# Substitutions in a nanobody against a MarR family regulator

The target is a MarR family transcriptional regulator from Actinomycetes: MHPDIRTRRVYDPPEPSDGTRVLADRVWPRGLTKEAAALDVWCKEAAPSTELRRWYGHAPERRAEFARRYEAELAEPERRQALDRLRELAREGRLTLLTATKDLDLSHVGVLAEALRDGGTGGKPRSRR

The starting binder is a nanobody (VHH): DVQLVESGGGLVQAGGSLRLSCAASGFTVGDYAMYWGRQAPGKGREWVSGIRPGNGYTAYAKSVKGRFTISRDNAKNTLYLQMNNLKPEDTALYYCARLGPESILNRYWGQGTQVTVSS

Here is the predicted structure of the unmutated complex.
């Protein structure tokens, strides 16, 4: 089964087609009420460490190295259980990863989405998918 | 202690209706995102419908939209799934689940209630 994982900005209006809505930021988005966010869960465990986020600063030239470091953080044991739960949700229905970051192409949620797809196979890893 | 107990399943003919209930204890249903899932024999779990805390924003899987309605009664601390125009492919074990608002690790679900739709 191929998981259906989407990424959106948390400030965009919720849509019925979002499925399970998960905020993947460590800090609560400025100016957003919980009612407006319409989250199913705030999963801080999936967000980059504060140190890595500050180092990255969404600088495009740092994106490749950020992805490598963030993937290493996601592999740590304390994050693994949370990622497994996210994978379970993604196998059950659509999972929408949300972030306050303006530019989704530079945000961590793309890296997170790929990490969830890669680890969710019953058979095979990585770049095969 | 968090507990979720589903009821209201049974055998029903195609085109019929059932209302499932999920009695919650150990938390207030209106404070958490909750959903109904189902698992048909030999298949994986499928998300069916969810309701969010607060204003109760709801969402449905494409396969049930327009036929099923999720709701909750905060006074009875109970989640409901009204299922209309049932089809044989709706046959499954139906379970309710609660997601933790600040941790994915606080996901709980009940044992489920069987729904069987005969043609």
């Amino acid at each position: 089964m191929h998981p259906d994982i989407r990424t959106r900005r948390v400030y965009d209006p919720p849509e019925p087609s979002d499925g399970t809505r998960v905020l993947a930021d460590r800090v609560w988005p400025r100016g957003l009420t919980k009612e407006a966010a319409a989250l199913d869960v705030w999963c801080k465990e999936a967000a980059p460490s504060t140190e890595l986020r500050r180092w990255y600063g969404h600088a495009p030239e740092r994106r490749a190295e950020f992805a490598r470091r963030y993937e290493a953080e996601l592999a740590e044991p304390e994050r693994r259980q949370a990622l497994d739960r996210l994978r379970e949700l993604a196998r059950e229905g659509r999972l929408t990863l949300l972030t306050a970051t303006k530019d989704l192409d530079l945000s961590h949620v793309g890296v997170l989405a790929e990490a969830l797809r890669d680890g969710g196979t019953g058979g095979k890893p990585r770049s095969r998918r | 202690d968090v507990q979720l107990v589903e009821s209201g399943g049974g055998l029903v003919q195609a085109g019929g209706s059932l209302r499932l209930s999920c009695a919650a204890s150990g938390f207030t249903v209106g404070d958490y995102a909750m959903y109904w899932g189902r698992q048909a024999p030999g298949k994986g779990r499928e998300w069916v419908s969810g309701i969010r805390p607060g204003n109760g924003y709801t969402a449905y899987a494409k396969s049930v939209k327009g036929r099923f309605t999720i709701s909750r009664d905060n006074a009875k601390n109970t989640l409901y799934l009204q299922m209309n125009n049932l089809k044989p492919e709706d046959t499954a074990l139906y379970y309710c689940a609660r997601l933790g608002p600040e941790s994915i690790l606080n996901r709980y679900w009940g044992q489920g209630t069987q729904v069987t739709v005969s043609s």

The site includes a target strand carrying V41, W42 and C43, the loop before it with A38 and D40, and a helix running through Q81, L89 and E92. It offers exposed backbone, a hydrophobic patch and acidic side chains. Numbering is sequential along each chain and follows no antibody scheme.

All structures and changes in binding here are computed, not measured. Each step alters the parent sequence, meaning the best binder so far.

## Step 1: P101I and L105Y

Problem: Suppose P101I and L105Y go into CDR3. Is that an upgrade for predicted binding?

Solution: No, more of a wash, so neither is kept. Isoleucine preserves proline's backbone hydrogen bond with target W42. Where leucine touches only target Q81, tyrosine also reaches A82 and R85 and hydrogen bonds to the backbone of E78 and A82. Losses elsewhere may offset this, including the bonds from binder R52 to target A38 and binder S103 to target E45.

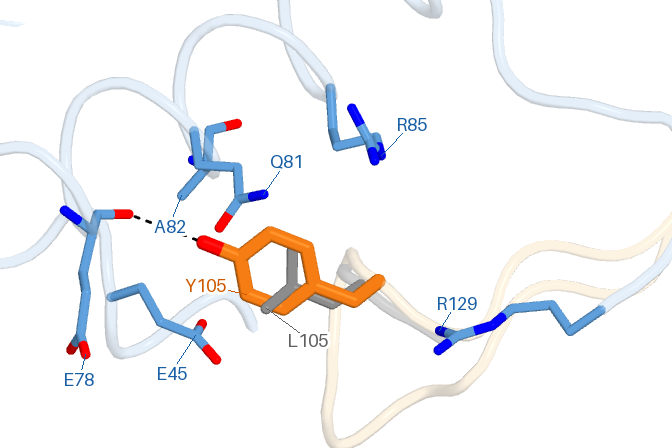
L105Y, with the old side chain in gray, the new one in orange and target residues including E78, Q81, A82 and R85 in blue. Here and below, any dashes link polar atoms that lie close in one sampled model; the text goes by what most predictions agree on, which may be fewer bonds.

## Step 2: R52N

Problem: Is the nanobody predicted to bind better with R52N in CDR2?

Solution: No, far worse. The arginine forms a salt bridge with target D40 and hydrogen bonds to the backbone of target G19 and A38. Asparagine, shorter and neutral, probably cannot span these partners, though the variant yields no reliable structure to check.

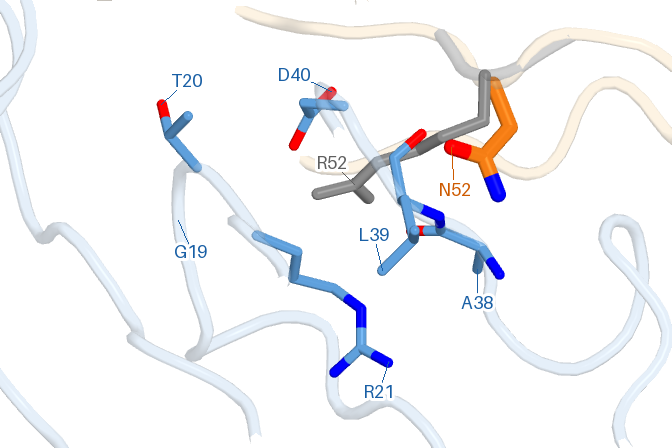
R52N overlaid on the parent's pose, near target G19, A38 and D40.

## Step 3: G100L

Problem: What is the call on G100L in CDR3: keep, cut or indifferent?

Solution: Cut; predicted binding worsens sharply. The glycine only grazes target D40 and V41, so direct contacts do not explain the drop. A bulky hydrophobic group may disturb the loop's shape.

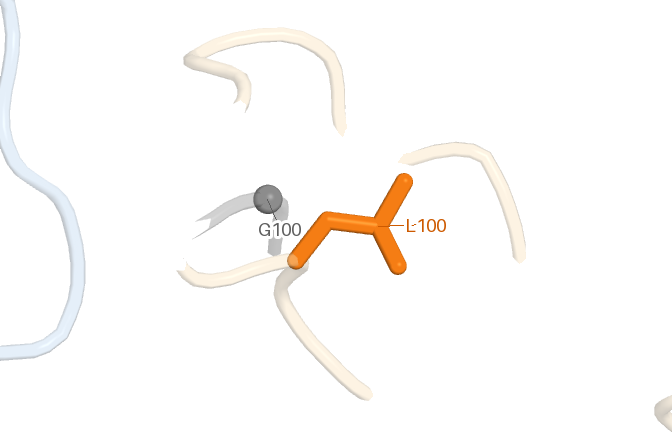
A close-up of G100L, with no target residue near enough to draw.

## Step 4: L99H

Problem: Is the L99H variant expected to bind more tightly or more loosely than the parent sequence?

Solution: Much more loosely. This CDR3 leucine rests against target D40. The variant cannot be placed with confidence, but a flat, polar ring may be a poor replacement for leucine's branched hydrocarbon.

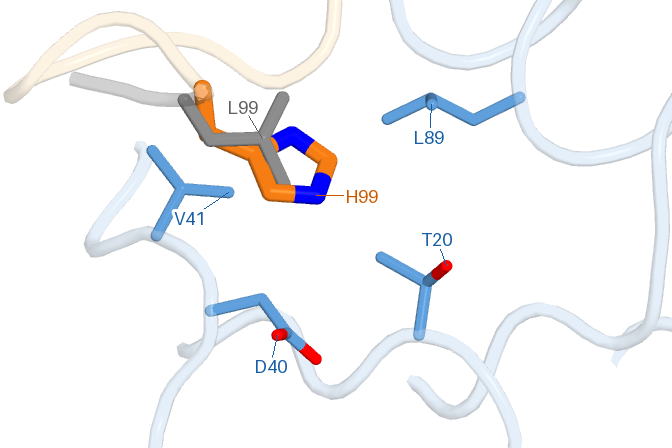
L99H overlaid on the parent's pose, near target D40, V41 and L89.

## Step 5: P101I and E102A

Problem: Would a variant with P101I and E102A outcompete the parent sequence?

Solution: No, it is predicted to lose heavily. Both CDR3 residues meet target W42, P101 through its backbone and E102 by packing. The new contacts are uncertain. Since P101I is tolerated in step 1, trimming the glutamate is the likelier cause, but E102A is not tested alone.

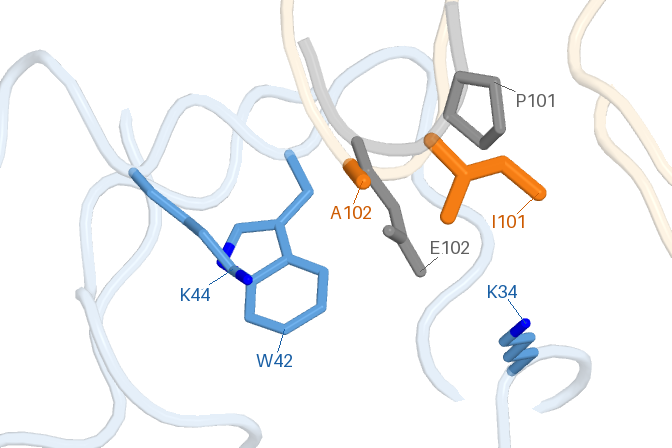
P101I and E102A beside target K34, W42 and K44.

## Step 6: S103R and L105S

Problem: Can a variant with S103R and L105S in CDR3 out-bind the parent sequence?

Solution: No, the prediction falls far short. Binder S103 hydrogen bonds to target E45, and binder L105 leans on target Q81. Arginine might complement the acid yet be too large to fit, while serine offers less packing surface than leucine. Either could be responsible.

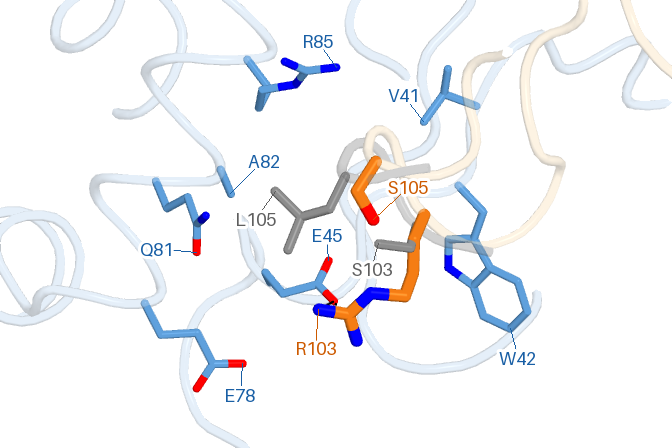
S103R and L105S with target W42, E45 and Q81.

## Step 7: R52S

Problem: Suppose R52S is swapped into CDR2. Would predicted binding get an upgrade?

Solution: No, a large downgrade. Serine, like asparagine, lacks the charge to pair with target D40 and probably the reach to link G19 and A38. Those interactions appear to outweigh arginine's closeness to the positive target R21.

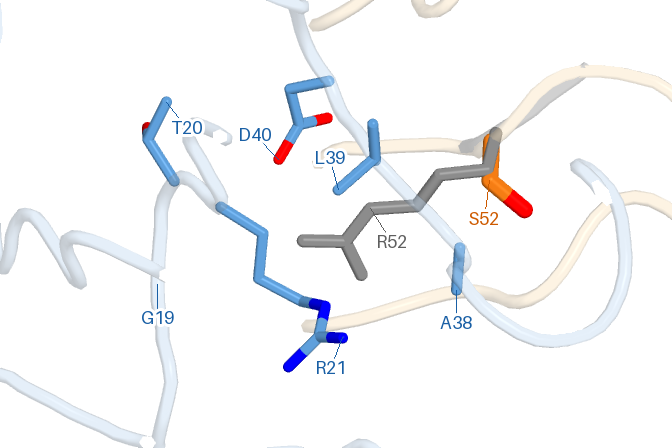
R52S overlaid on the parent's pose, near target G19, R21, A38 and D40.

## Step 8: Y57K and I104W

Problem: Does modelled binding get better with Y57K and I104W?

Solution: No, far worse. In CDR3, I104 nestles among target V41, C43, A82, R85, L86 and L89, where tryptophan may be too big. In CDR2, lysine replaces a ring that lies against target P14 and A38. The two effects cannot be separated.

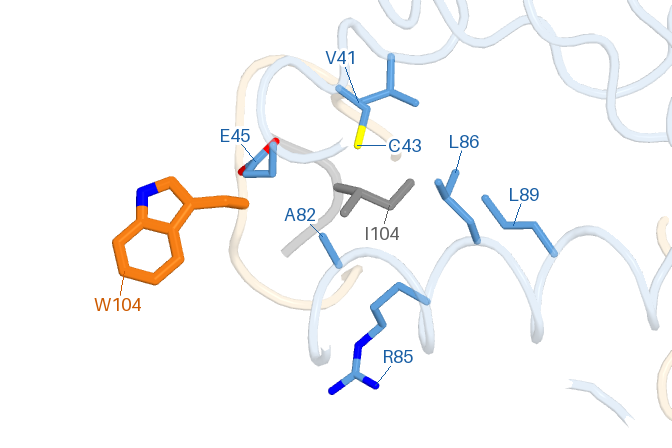
I104W overlaid on the parent's pose, among target V41, C43, A82, L86 and L89.

## Step 9: R52Y and G100L

Problem: Keep, cut or indifferent on R52Y with G100L?

Solution: Cut; computed binding drops steeply. Tyrosine has length but no positive charge, so it cannot replace the CDR2 salt bridge to target D40. G100L is already damaging alone, however, which leaves tyrosine's share unknown.

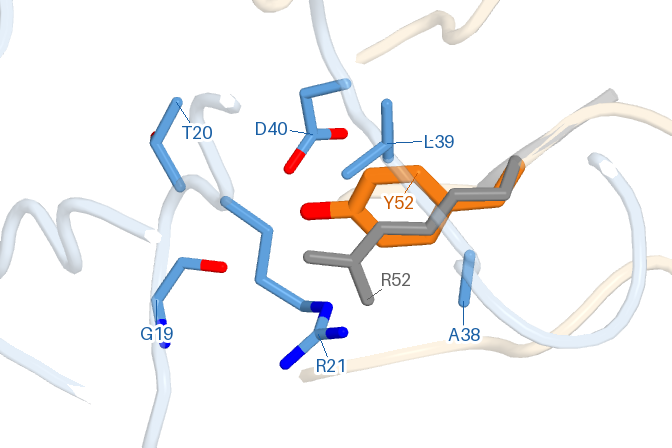
R52Y overlaid on the parent's pose, near target G19, A38 and D40.

## Step 10: R107Y

Problem: Does R107Y make the predicted grip tighter or looser than that of the parent sequence?

Solution: Looser. This CDR3 arginine lies against target L89 and forms a salt bridge with target E92. Tyrosine could plausibly keep some packing while giving up the charge pair, though its placement is uncertain.

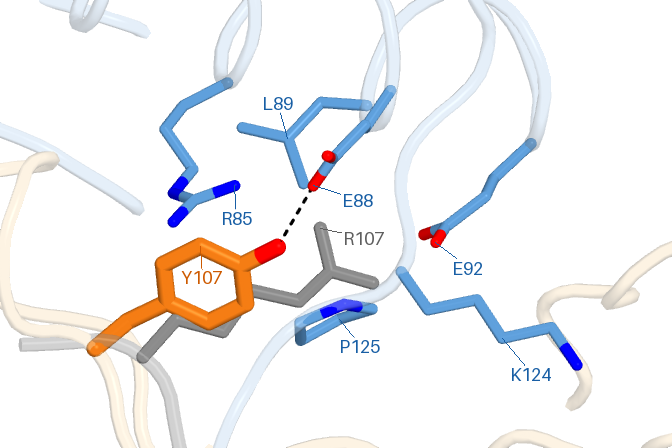
R107Y beside target R85, E88, L89 and E92.

## Step 11: P53S and R107L

Problem: Would a variant with P53S and R107L beat the parent sequence to the target?

Solution: No, it is expected to lose by a wide margin. Leucine, like tyrosine, cannot make the salt bridge to target E92. In CDR2, P53 only brushes target L39, but replacing a rigid proline may also loosen the loop that carries binder R52.

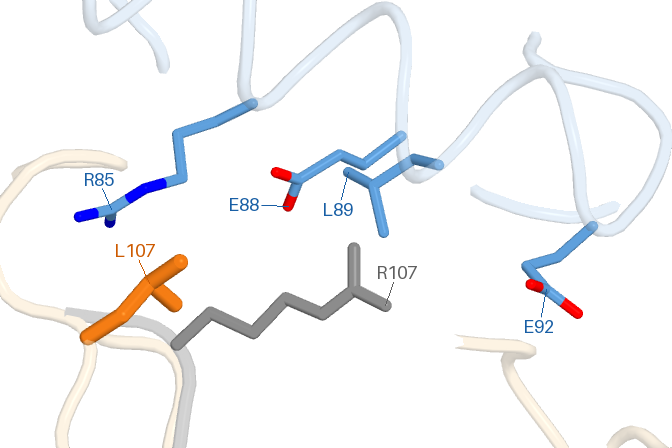
R107L beside target R85, E88, L89 and E92.

## Step 12: Y57L and P101I

Problem: Can a variant with Y57L and P101I out-bind the parent sequence?

Solution: Yes, by a large predicted margin, and both substitutions are carried forward. In CDR2, leucine still touches target P14 but gives up tyrosine's hydrogen bond to that residue and its contact with target A38. In CDR3, I101 keeps the backbone bond to target W42.

These contacts do not explain the gain. P101I brings no improvement in its earlier pairings, which points to Y57L or the combination, but neither substitution is isolated.

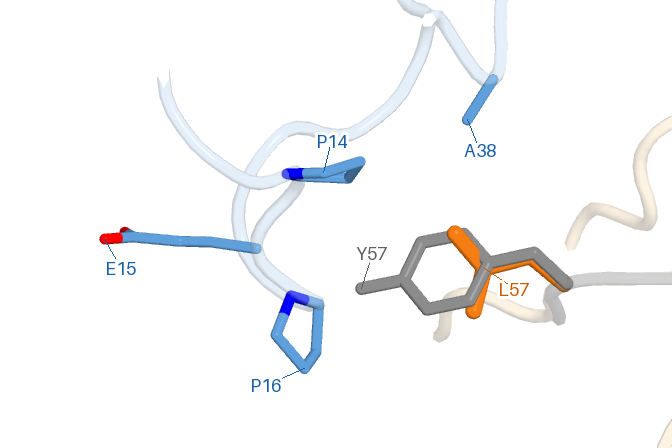
Y57L beside target P14, E15, P16 and A38.

## Step 13: S103Y

Problem: Suppose the new parent sequence takes S103Y. Is that an upgrade?

Solution: No, a major downgrade in predicted binding. This CDR3 serine now makes only glancing contact with target V41, W42 and E45. Light contact need not mean spare room, and a tyrosine ring would probably crowd the target strand.

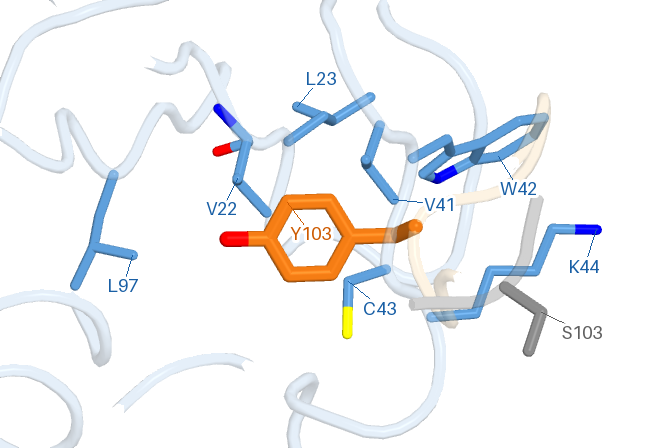
S103Y overlaid on the parent's pose, near target V41, W42, C43 and K44.

## Step 14: S103H

Problem: Is the nanobody expected to bind better with S103H?

Solution: No, far worse. Histidine can hydrogen bond as serine does, but needs more space beside target W42 and E45. Arginine, tyrosine and histidine differ in chemistry and are all larger than serine, suggesting that size is the constraint.

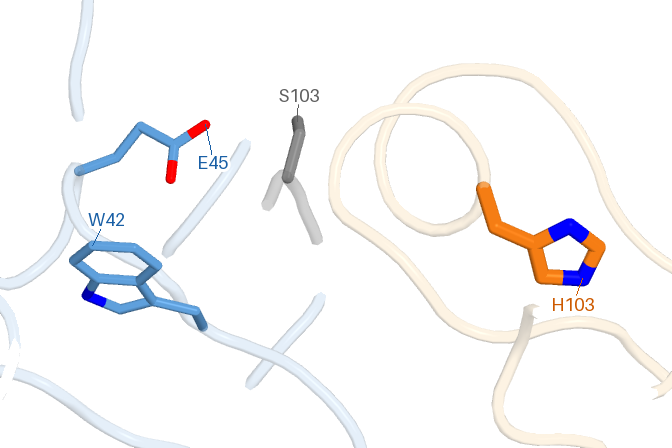
S103H overlaid on the parent's pose, near target W42 and E45.

## Step 15: G100D

Problem: What is the verdict on G100D: keep, cut or indifferent?

Solution: Keep; predicted binding improves, and G100D joins the parent sequence. Aspartate, like glycine, hardly reaches target D40 and V41, but its CDR3 neighbours change. Binder I101 gains packing against target L39 and V41, and binder E102 gains a salt bridge with target K34, while binder I104 loses touch with target L89. The benefit seems indirect: a short, polar side chain may favor a loop shape that leucine does not.

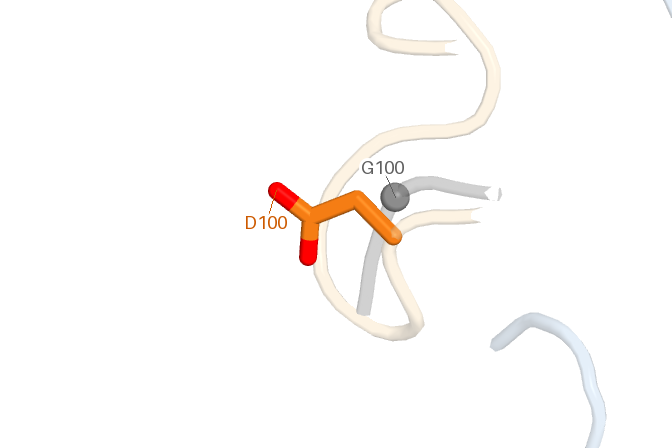
A close-up of G100D, with no target residue near enough to draw.

## Step 16: D100F and L105Y

Problem: With D100F and L105Y, is modelled binding tighter or looser than in the parent sequence?

Solution: Much looser. L105Y, next to target Q81, is tolerated in step 1, although on a different background. Suspicion therefore leans toward phenylalanine, which may upset CDR3 at position 100 as leucine seems to. No dependable structure confirms this.

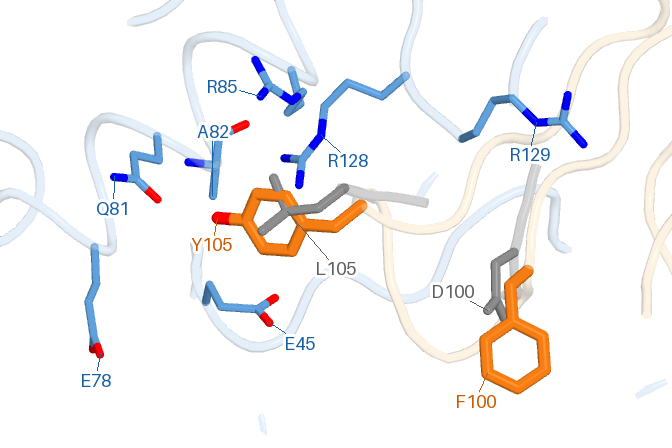
D100F and L105Y with target E78, Q81, A82 and R85.

## Step 17: Y35A and R107K

Problem: Would a variant with Y35A and R107K outcompete the parent sequence?

Solution: No, it is predicted to trail far behind. Binder R107 now bridges to both target E88 and E92. Lysine keeps the charge but lacks the broad, forked head that may let arginine engage both. In CDR1, Y35 only skims target L89 and E92, yet removing its ring could also leave a cavity.

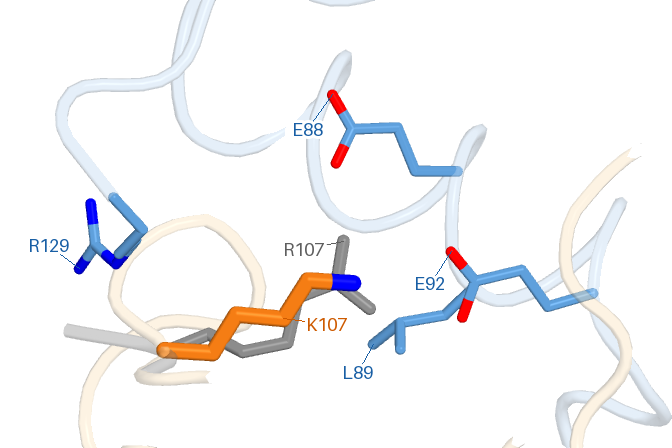
R107K overlaid on the parent's pose, near target E88, L89 and E92.

## Step 18: D100E and L105R

Problem: Can a variant with D100E and L105R out-bind the parent sequence?

Solution: No, its computed binding falls far short. Glutamate keeps aspartate's charge but adds a carbon, which CDR3 may not accommodate. Arginine replaces the leucine resting on target Q81 and could be repelled by target R85. The pairing leaves the cause open.

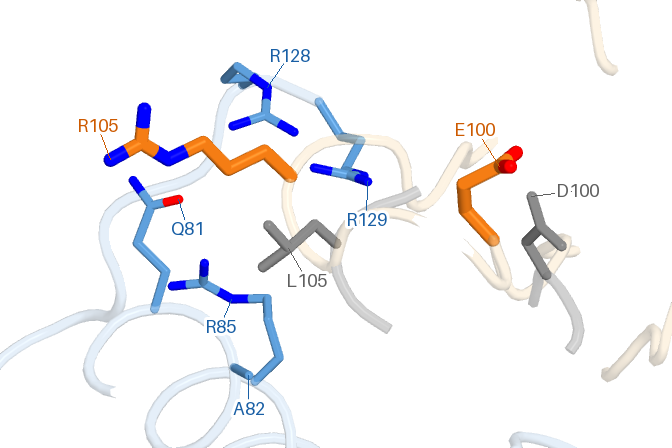
D100E and L105R overlaid on the parent's pose, with target Q81, A82 and R85.

## The resulting design: Y57L, G100D and P101I

The best design overall comes from step 15: DVQLVESGGGLVQAGGSLRLSCAASGFTVGDYAMYWGRQAPGKGREWVSGIRPGNGLTAYAKSVKGRFTISRDNAKNTLYLQMNNLKPEDTALYYCARLDIESILNRYWGQGTQVTVSS

It is predicted to bind far better than the start, and its interface is modelled with confidence.

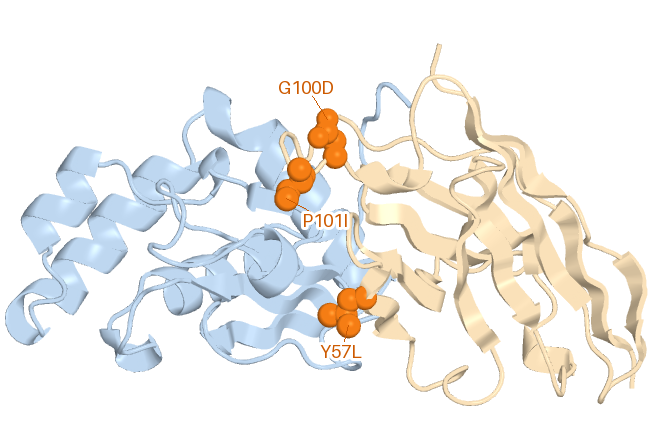
The whole final complex, with the target in pale blue, the binder in pale orange and the side chains of L57, D100 and I101 as orange spheres.

## What this target wants from a binder

The predictions favor arginines facing the target's acids: binder R52 at target D40, and binder R107 at target E88 and E92. Framework residues R45 and W47 also hold target E92, though neither is varied here.

In CDR3, the favored design sets medium-sized hydrophobic side chains against the target: L99 on target V41 and L89, I104 between strand and helix, and I101 on target L39 and V41, with its backbone bonded to W42. It also has a short aspartate at 100, a glutamate at 102 facing target K34 and a small serine at 103. In CDR2, leucine at 57 is favored together with I101.

The predictions argue against replacing binder R52 or R107, putting histidine at 99, or adding bulky side chains at 100 and 103, even though those two positions scarcely touch the target. Enlarging binder I104 or trimming E102 also looks risky, on the weaker evidence of paired substitutions.